Mutating a minibinder against a clostridial DUF3108 protein

The target is a DUF3108 domain-containing protein from Clostridia, and the binder is a 78-residue minibinder. All structures and binding outcomes here are computed predictions, not assay results.

Target sequence: MRQKLLRWPVILTLALVLGLAGYNFYSYYLQEIKVEPGELIIQALDITNQASSYRFHVEASLTSAGNKVILSDLDGMRSSDGSFYLKGQMTGQEVEIYQLDQTTYFRDPTSKRWMVTPGNSPLEQEKYMAEINPLSILKITQVNELQFLGRQRDLPGRPYLLTCRPQVNNEFLNSYWQDFYYQFWVERGSKYICKVSLEAAHREKPEDKLTMTVDFYDFNKDIKIEPPQ

Starting binder: MEEIDFSRRIDKNGNEFFRFKAPNPFLSFLLVLLIFFVPDPDDFDEKFYSLSEAFDNPDFFRRNRRKLYRAYKEFKKR

This is the structural model for those sequences.
């Protein structure tokens, strides 16, 4: 009688403990051990590049001889119809740009006047202003030296961190920069790249270093960009 | 070989719109960037001729330099 009574509570307790341990190990295995970095980065790049709309923040700087110069500090958004808006500073100048219905509007922040010009392909504009389409910095190939640094437990959403030294297929970046080093923060559930950071050396002055960081958010949200009136 | 088209319009709310058009939409974008990122008129020719070299079309840039500079001065006028 005593032996049967002790077996039931002990069995139930062991089953619960083993179930919790098994779940914890399975969860750890899926999130840390089973992650295939090459598959993850390809999936993340593919999903992020297919987003129909998003908001972003871009910071870019040049470091030369220990002196840091801010090149860009911009906020922006792209809607599902291909329109965009960005506002902030580039090389010490305030900028505010809308692109709607193949028309581009540039605002002079001092006079509040607008310059209006025909819109064109973002791919051509990216040659001189990558901030117009920040997803363009994700045009990379040959993901060399790929490393998976695991979940970043101290960050909101505990994203995965991956790093690599890729070959870049972005015309603006590749025309002026070399020796790229990228860091990708990937949302664990959605696999969106919520943050990307790159470092590069200038092709003609290798001691000059570019740092560029883009934060992406509100992927596929209903973003409406209205023309200036 | 068309010329630069630059005109001014005011909407019903009093907002000034300066319509700028070059023969190529990409060229239009670059020339507007020139207008925005050259705060000092003394630097205008240096930046302008840098674009001329990039496009390898010196005749277009020579023919339109005066008109572009006038647009620059008019748009930057306070």
């Amino acid at each position: 009688m005593r032996q049967k009574l002790l077996r039931w509570p002990v069995i139930l307790t062991l089953a619960l403990v083993l179930g919790l341990a098994g779940y914890n190990f399975y969860s750890y295995y899926l999130q840390e051990i089973k992650v295939e970095p090459g598959e993850l980065i390809i999936q993340a790049l593919d999903i992020t590049n297919q987003a129909s709309s998003y908001r972003f923040h871009v910071e870019a700087s040049l470091t030369s001889a220990g002196n840091k110069v801010i090149l860009s500090d911009l906020d922006g958004m792209r809607s599902s119809d291909g329109s965009f808006y960005l506002k902030g500073q580039m090389t010490g100048q305030e900028v505010e740009i809308y692109q709607l219905d193949q028309t581009t509007y540039f605002r002079d922040p001092t006079s509040k006047r607008w310059m209006v010009t025909p819109g064109n392909s973002p791919l051509e504009q990216e040659k001189y202003m990558a901030e117009i389409n920040p997803l363009s910095i994700l045009k990379i190939t040959q993901v060399n030296e790929l490393q998976f640094l695991g979940r970043q437990r101290d960050l909101p959403g505990r994203p995965y961190l991956l790093t690599c030294r890729p070959q870049v297929n972005n015309e603006f970046l590749n025309s002026y920069w070399q020796d790229f080093y990228y860091q990708f923060w990937v949302e664990r559930g959605s696999k969106y790249i919520c943050k990307v950071s790159l470092e590069a050396a200038h092709r003609e002055k290798p001691e000059d270093k570019l740092t560029m960081t883009v934060d992406f958010y509100d992927f596929n949200k209903d973003i409406k960009i209205e023309p200036p009136q | 070989m068309e010329e630069i088209d630059f005109s001014r319009r005011i909407d019903k709310n009093g907002n000034e719109f300066f319509r700028f058009k070059a023969p190529n939409p990409f060229l239009s974008f670059l020339l507007v960037l020139l207008i925005f990122f050259v705060p000092d008129p003394d630097d205008f020719d240096e930046k302008f001729y840098s674009l001329s070299e990039a496009f390898d079309n010196p005749d277009f840039f020579r023919r339109n330099r005066r008109k572009l500079y006038r647009a620059y001065k008019e748009f930057k006028k306070r």

The target's site includes a strand running from R113 to P118, neighbouring strand residues Y105, F106 and D108, and a helix bearing K127 and Y128. Every residue numbered 90 or above belongs to the target, and all others named here are the binder's. Each step mutates the running best, initially the starting binder.

Step 1 combines R19Q, F20Y, F29K and L30I, and the mutant should bind far less avidly than the running best. Originally F20 hydrogen-bonds to the target strand and F29 rests against F106 and I132, while R19 and L30 make little contact. The mutant has no reliable placement. Putting lysine in a nonpolar patch may be costly, but this step cannot separate the mutations.

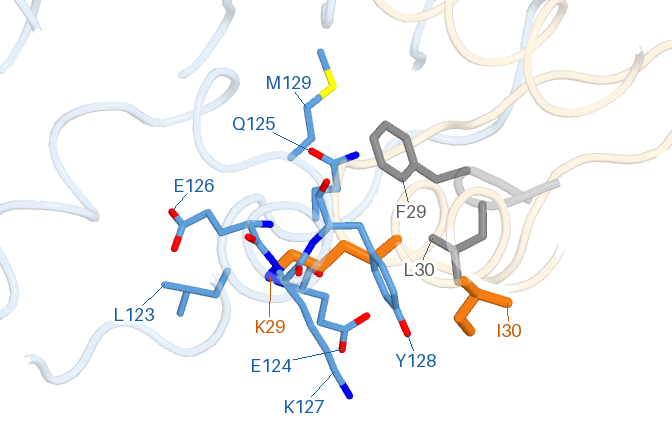
F29K and L30I are overlaid on the earlier pose near target L123 to M129, with old side chains gray, new ones orange and target residues blue. Only one of the repeated predictions is pictured each time, with dashes for its possible hydrogen bonds; the description keeps to bonds found in a majority of the models.

Step 2 is F17L, after which the binder is predicted to lose affinity. On the binder's second strand, F17 lies against Y105, W114, V116 and P228, whereas leucine reaches only V116. This largely nonpolar patch seems to need the breadth of a ring.

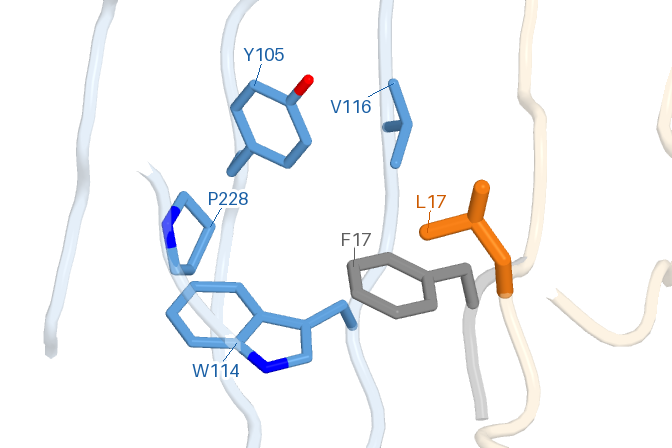
F17L is shown with target Y105, W114, V116 and P228.

Step 3, with E16K, F17D, S28D and I35A, gives a much weaker predicted hit. Beforehand, E16 forms a salt bridge with R113, F17 fills its patch, S28 grazes T117 and I35 meets M115. Afterwards no dependable complex emerges. Charge repulsion at R113 and a carboxylate replacing the ring are both plausible causes.

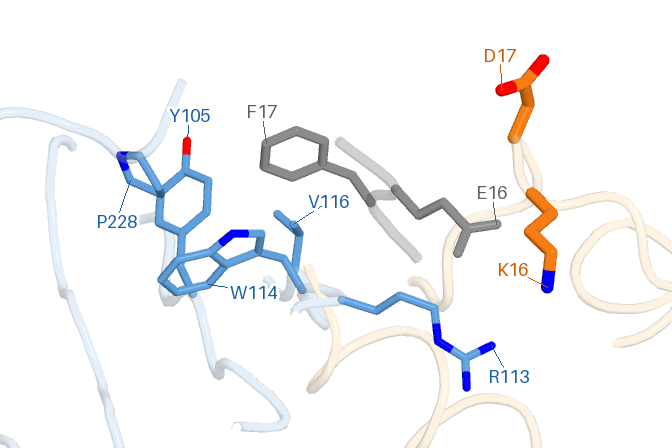
F17D and E16K are overlaid on the earlier pose beside target Y105, R113 and W114.

In step 4, F26D, V32A, I35V and F36R leave a far weaker binder in the prediction. These first-helix positions had covered Y128, F106 and M115, and the mutant cannot be docked with confidence. It may give up too much nonpolar surface at once.

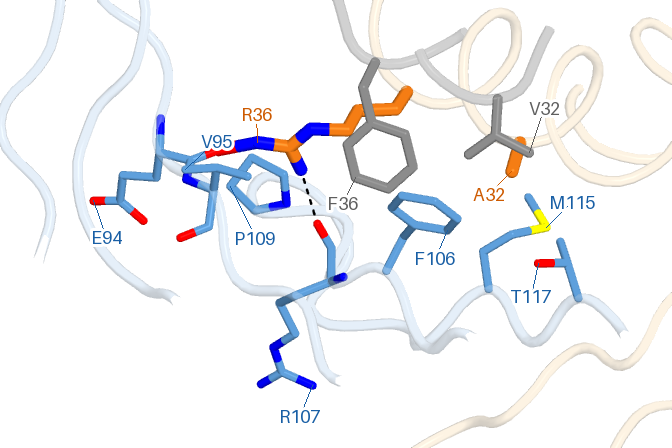
F36R and V32A appear with target V95, F106, P109 and M115.

Carrying P25L in step 5, the binder is expected to be much weaker than the running best. P25 sits against N120, and the leucine variant finds no clear binding position. Proline's constrained backbone may help start the first helix.

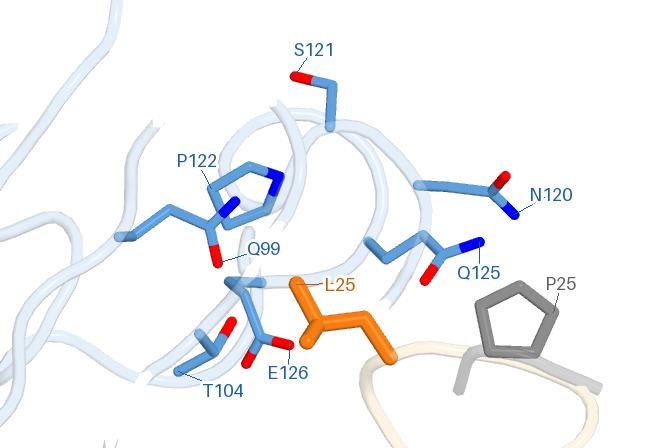
P25L is shown near target N120, S121 and P122.

Step 6 makes F26D alone, and this mutant should bind more avidly in the model. The ring that leaned on Y128 gives way to an aspartate that hydrogen-bonds to it, plausibly because a tyrosine hydroxyl is a good donor for a carboxylate. Elsewhere, R9 gains a hydrogen bond to the Q229 backbone. F26D is carried forward, which shows that a losing combination like step 4 can hide a useful mutation.

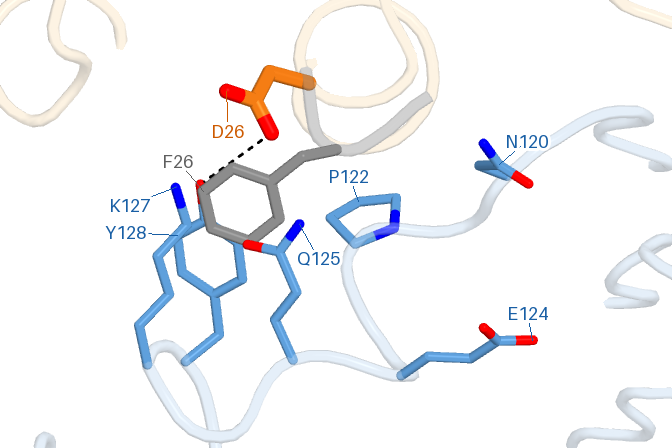
F26D is shown with target Q125, K127 and Y128.

After F20Y in step 7, computed affinity falls sharply. F20, in the loop following the second strand, touches M115 and pairs its backbone with V116, but the mutant has no trustworthy pose. The contacts do not reveal why an added hydroxyl costs so much here.

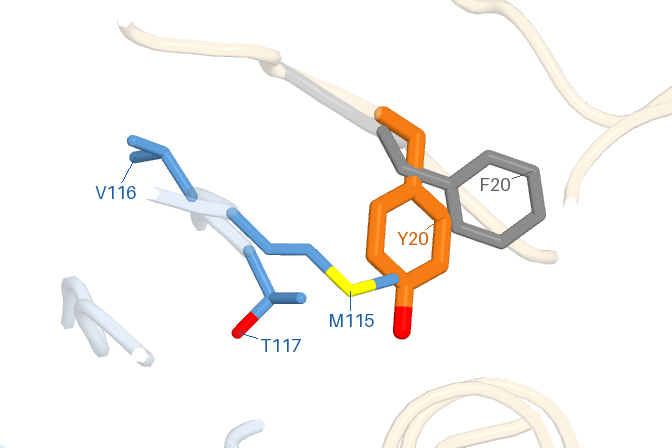
F20Y appears beside target M115, V116 and T117.

Step 8, with E74W, yields a far weaker predicted hit. E74, on the third helix, only brushes R113, yet the tryptophan variant cannot be placed reliably. So slight a contact does not explain the loss.

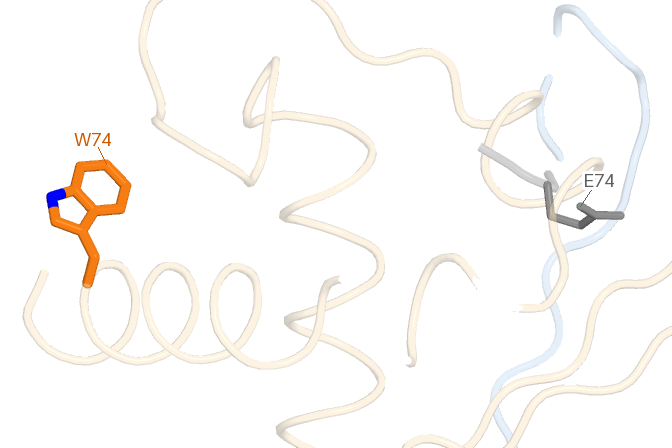
E74W is overlaid on the earlier pose, with no target residue close enough to draw.

In step 9, K76R leaves the binder stronger in the prediction. The third-helix lysine hardly reaches R113, whereas arginine forms a salt bridge with D108. Its broad guanidinium group probably meets that carboxylate more easily. F20 also gains contacts with V116 and T117, and K76R joins the running best.

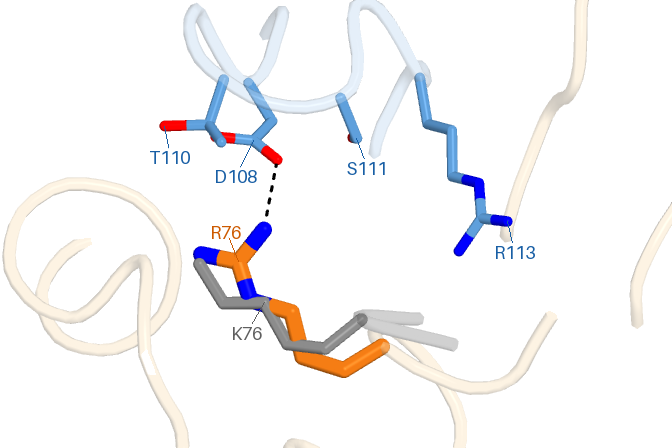
K76R is shown with target D108, T110, S111 and R113.

Carrying A54P in step 10, the binder is expected to be weaker. A54 has no lasting target contact, and proline only skims Y176, while F20 loses its hydrogen bond to T117. Proline may distort the second helix and disturb the interface indirectly.

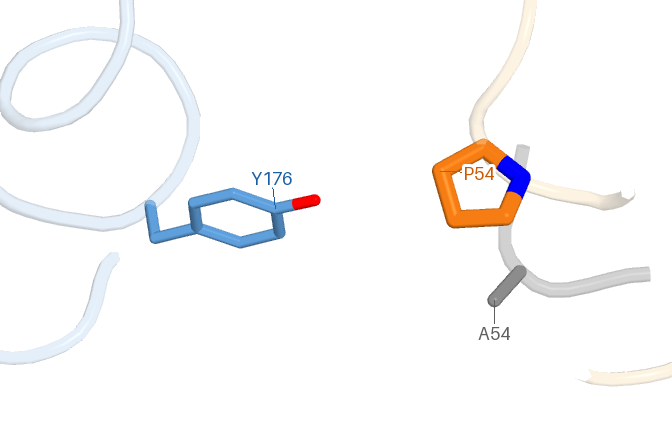
A54P is shown near target Y176, with the old binder laid onto the new pose.

The F75L mutant of step 11 is predicted to bind less avidly. From the third helix, F75 spans D108, R113 and M115. Leucine keeps the backbone hydrogen bond to R113 but packs against M115 alone, suggesting that the ring's wider face matters.

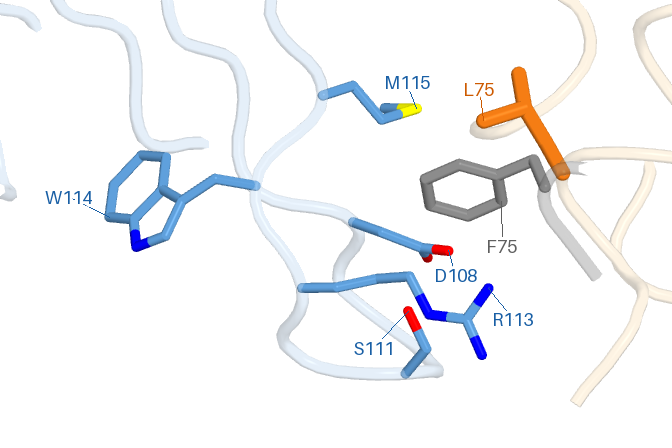
F75L appears with target D108, R113 and M115.

After R8E, F18H, I35L and R76Q in step 12, the binder shows a large loss in predicted affinity. E8 removes a like charge near R113, and H18 keeps the backbone pairing with W114 and V116. However, L35 and Q76 both let go of D108, the pose shifts, and E16 loses its salt bridge. Those losses may outweigh any relief from repulsion.

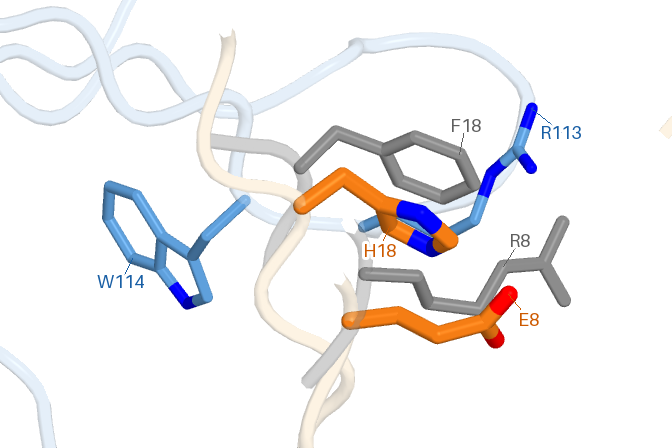
F18H and R8E are shown with target R113 and W114.

Step 13, with E3G, gives a predicted hit comparable to the running best. This loop position makes no stable target contact with either residue, and the mutation is not kept.

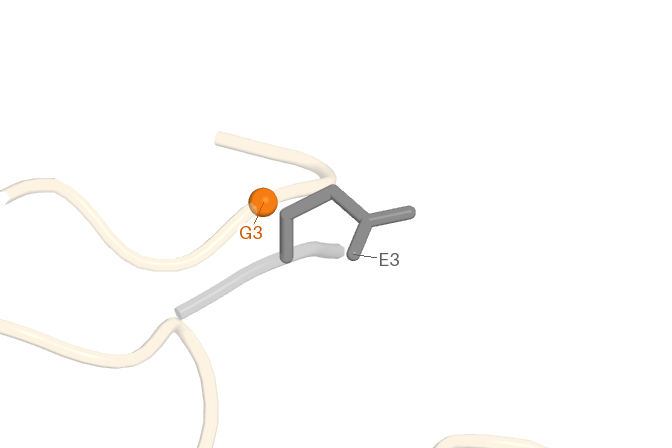
E3G is shown with no target residue near enough to draw.

In step 14, R9N, D11E, F20Y and F55L leave predicted binding about the same, and none is kept. N9 loses the hydrogen bond to Q229, E11 loses a glancing contact there, and L55 still meets Y128. Y20 retains all the contacts of F20. Given step 7, tolerance of this tyrosine appears to depend on the surrounding sequence.

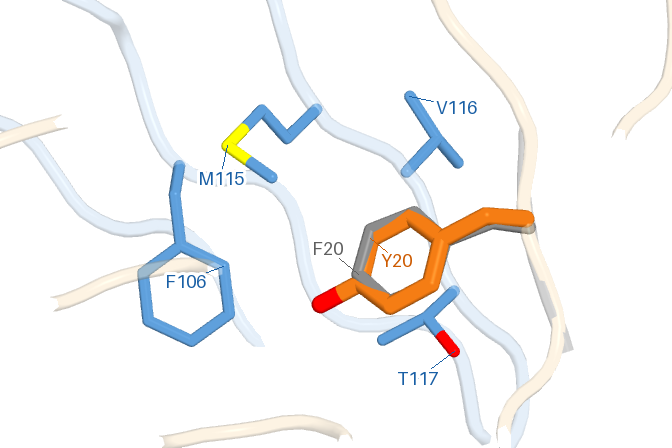
F20Y is shown with target F106, M115, V116 and T117.

Carrying L27V, F36I, D56E and E74K in step 15, the binder is expected to be stronger. On the first helix, I36 keeps P109 and trades Q93 and V95 for M115, while neighbouring F37 picks up M90 and Q93. In a loop, E56 forms a salt bridge with K127 that the shorter aspartate lacked. Positions 27 and 74 stay off the target. Both the repacking and the bridge could help, though neither is isolated, and all four mutations are carried forward.

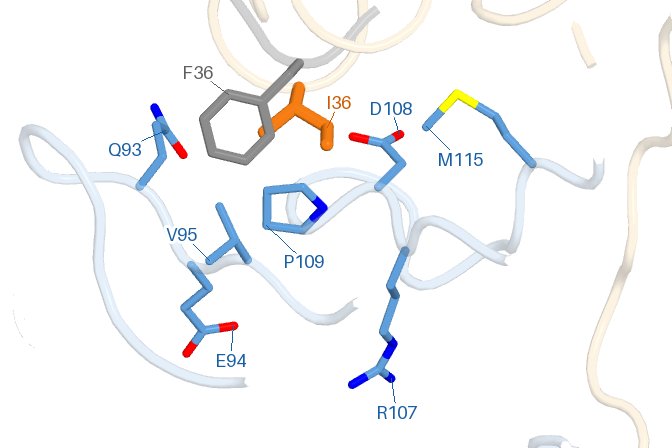
F36I appears with target Q93, V95, P109 and M115.

The F20M mutant of step 16 is predicted to bind about as well as the running best. Methionine loses the hydrogen bond to T117 but still lies against it and pairs with the V116 backbone, which apparently suffices. F20 stays.

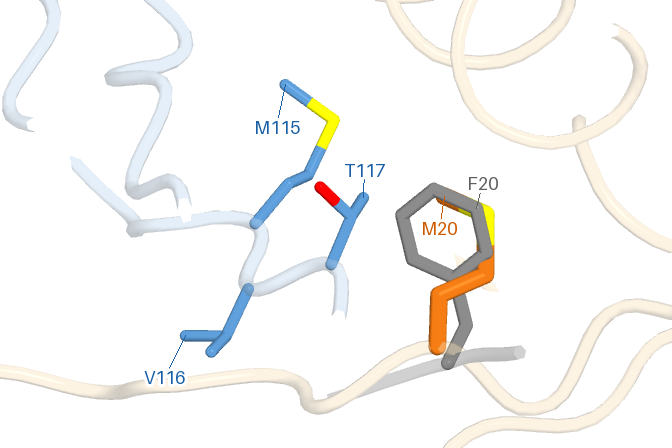
F20M is shown beside target M115, V116 and T117.

After F37L in step 17, computed affinity is roughly level with the running best. This first-helix position keeps Q93 and loses M90, so the M90 contact seems dispensable. The mutation is not adopted.

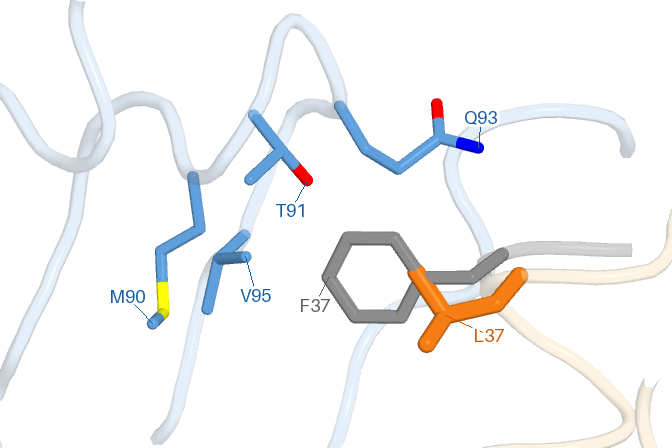
F37L is shown with target M90, T91, Q93 and V95.

The overall best is the step 15 design, carrying F26D, L27V, F36I, D56E, E74K and K76R. It is predicted to bind far better than the start, with a confidently modelled interface.

Final binder: MEEIDFSRRIDKNGNEFFRFKAPNPDVSFLLVLLIIFVPDPDDFDEKFYSLSEAFENPDFFRRNRRKLYRAYKKFRKR

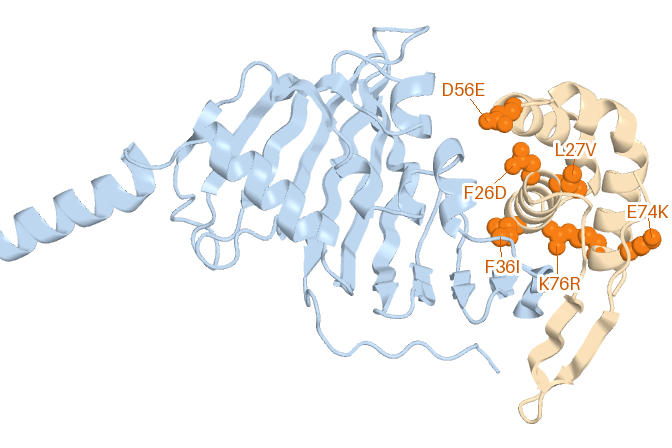
The final complex has the target in pale blue, the binder in pale orange and side chains that differ from the start as orange spheres.

The predictions favor a binder whose residues 16, 18 and 20 pair their backbones with target W114 and V116. They prefer phenylalanine to leucine at 17 and 75, and proline to leucine at 25. Nonpolar side chains at 29, 32, 35 and 36 cover the surface around F106 and M115. The favored polar partners are aspartate at 26 for Y128, arginine at 76 for D108 and, less certainly, glutamate at 56 for K127. Methionine is tolerated at 20 and leucine at 37, while tyrosine at 20 is risky. The predictions argue against proline at 54, tryptophan at 74 and, on the evidence of combined mutations only, charges at 17, 29 and 36.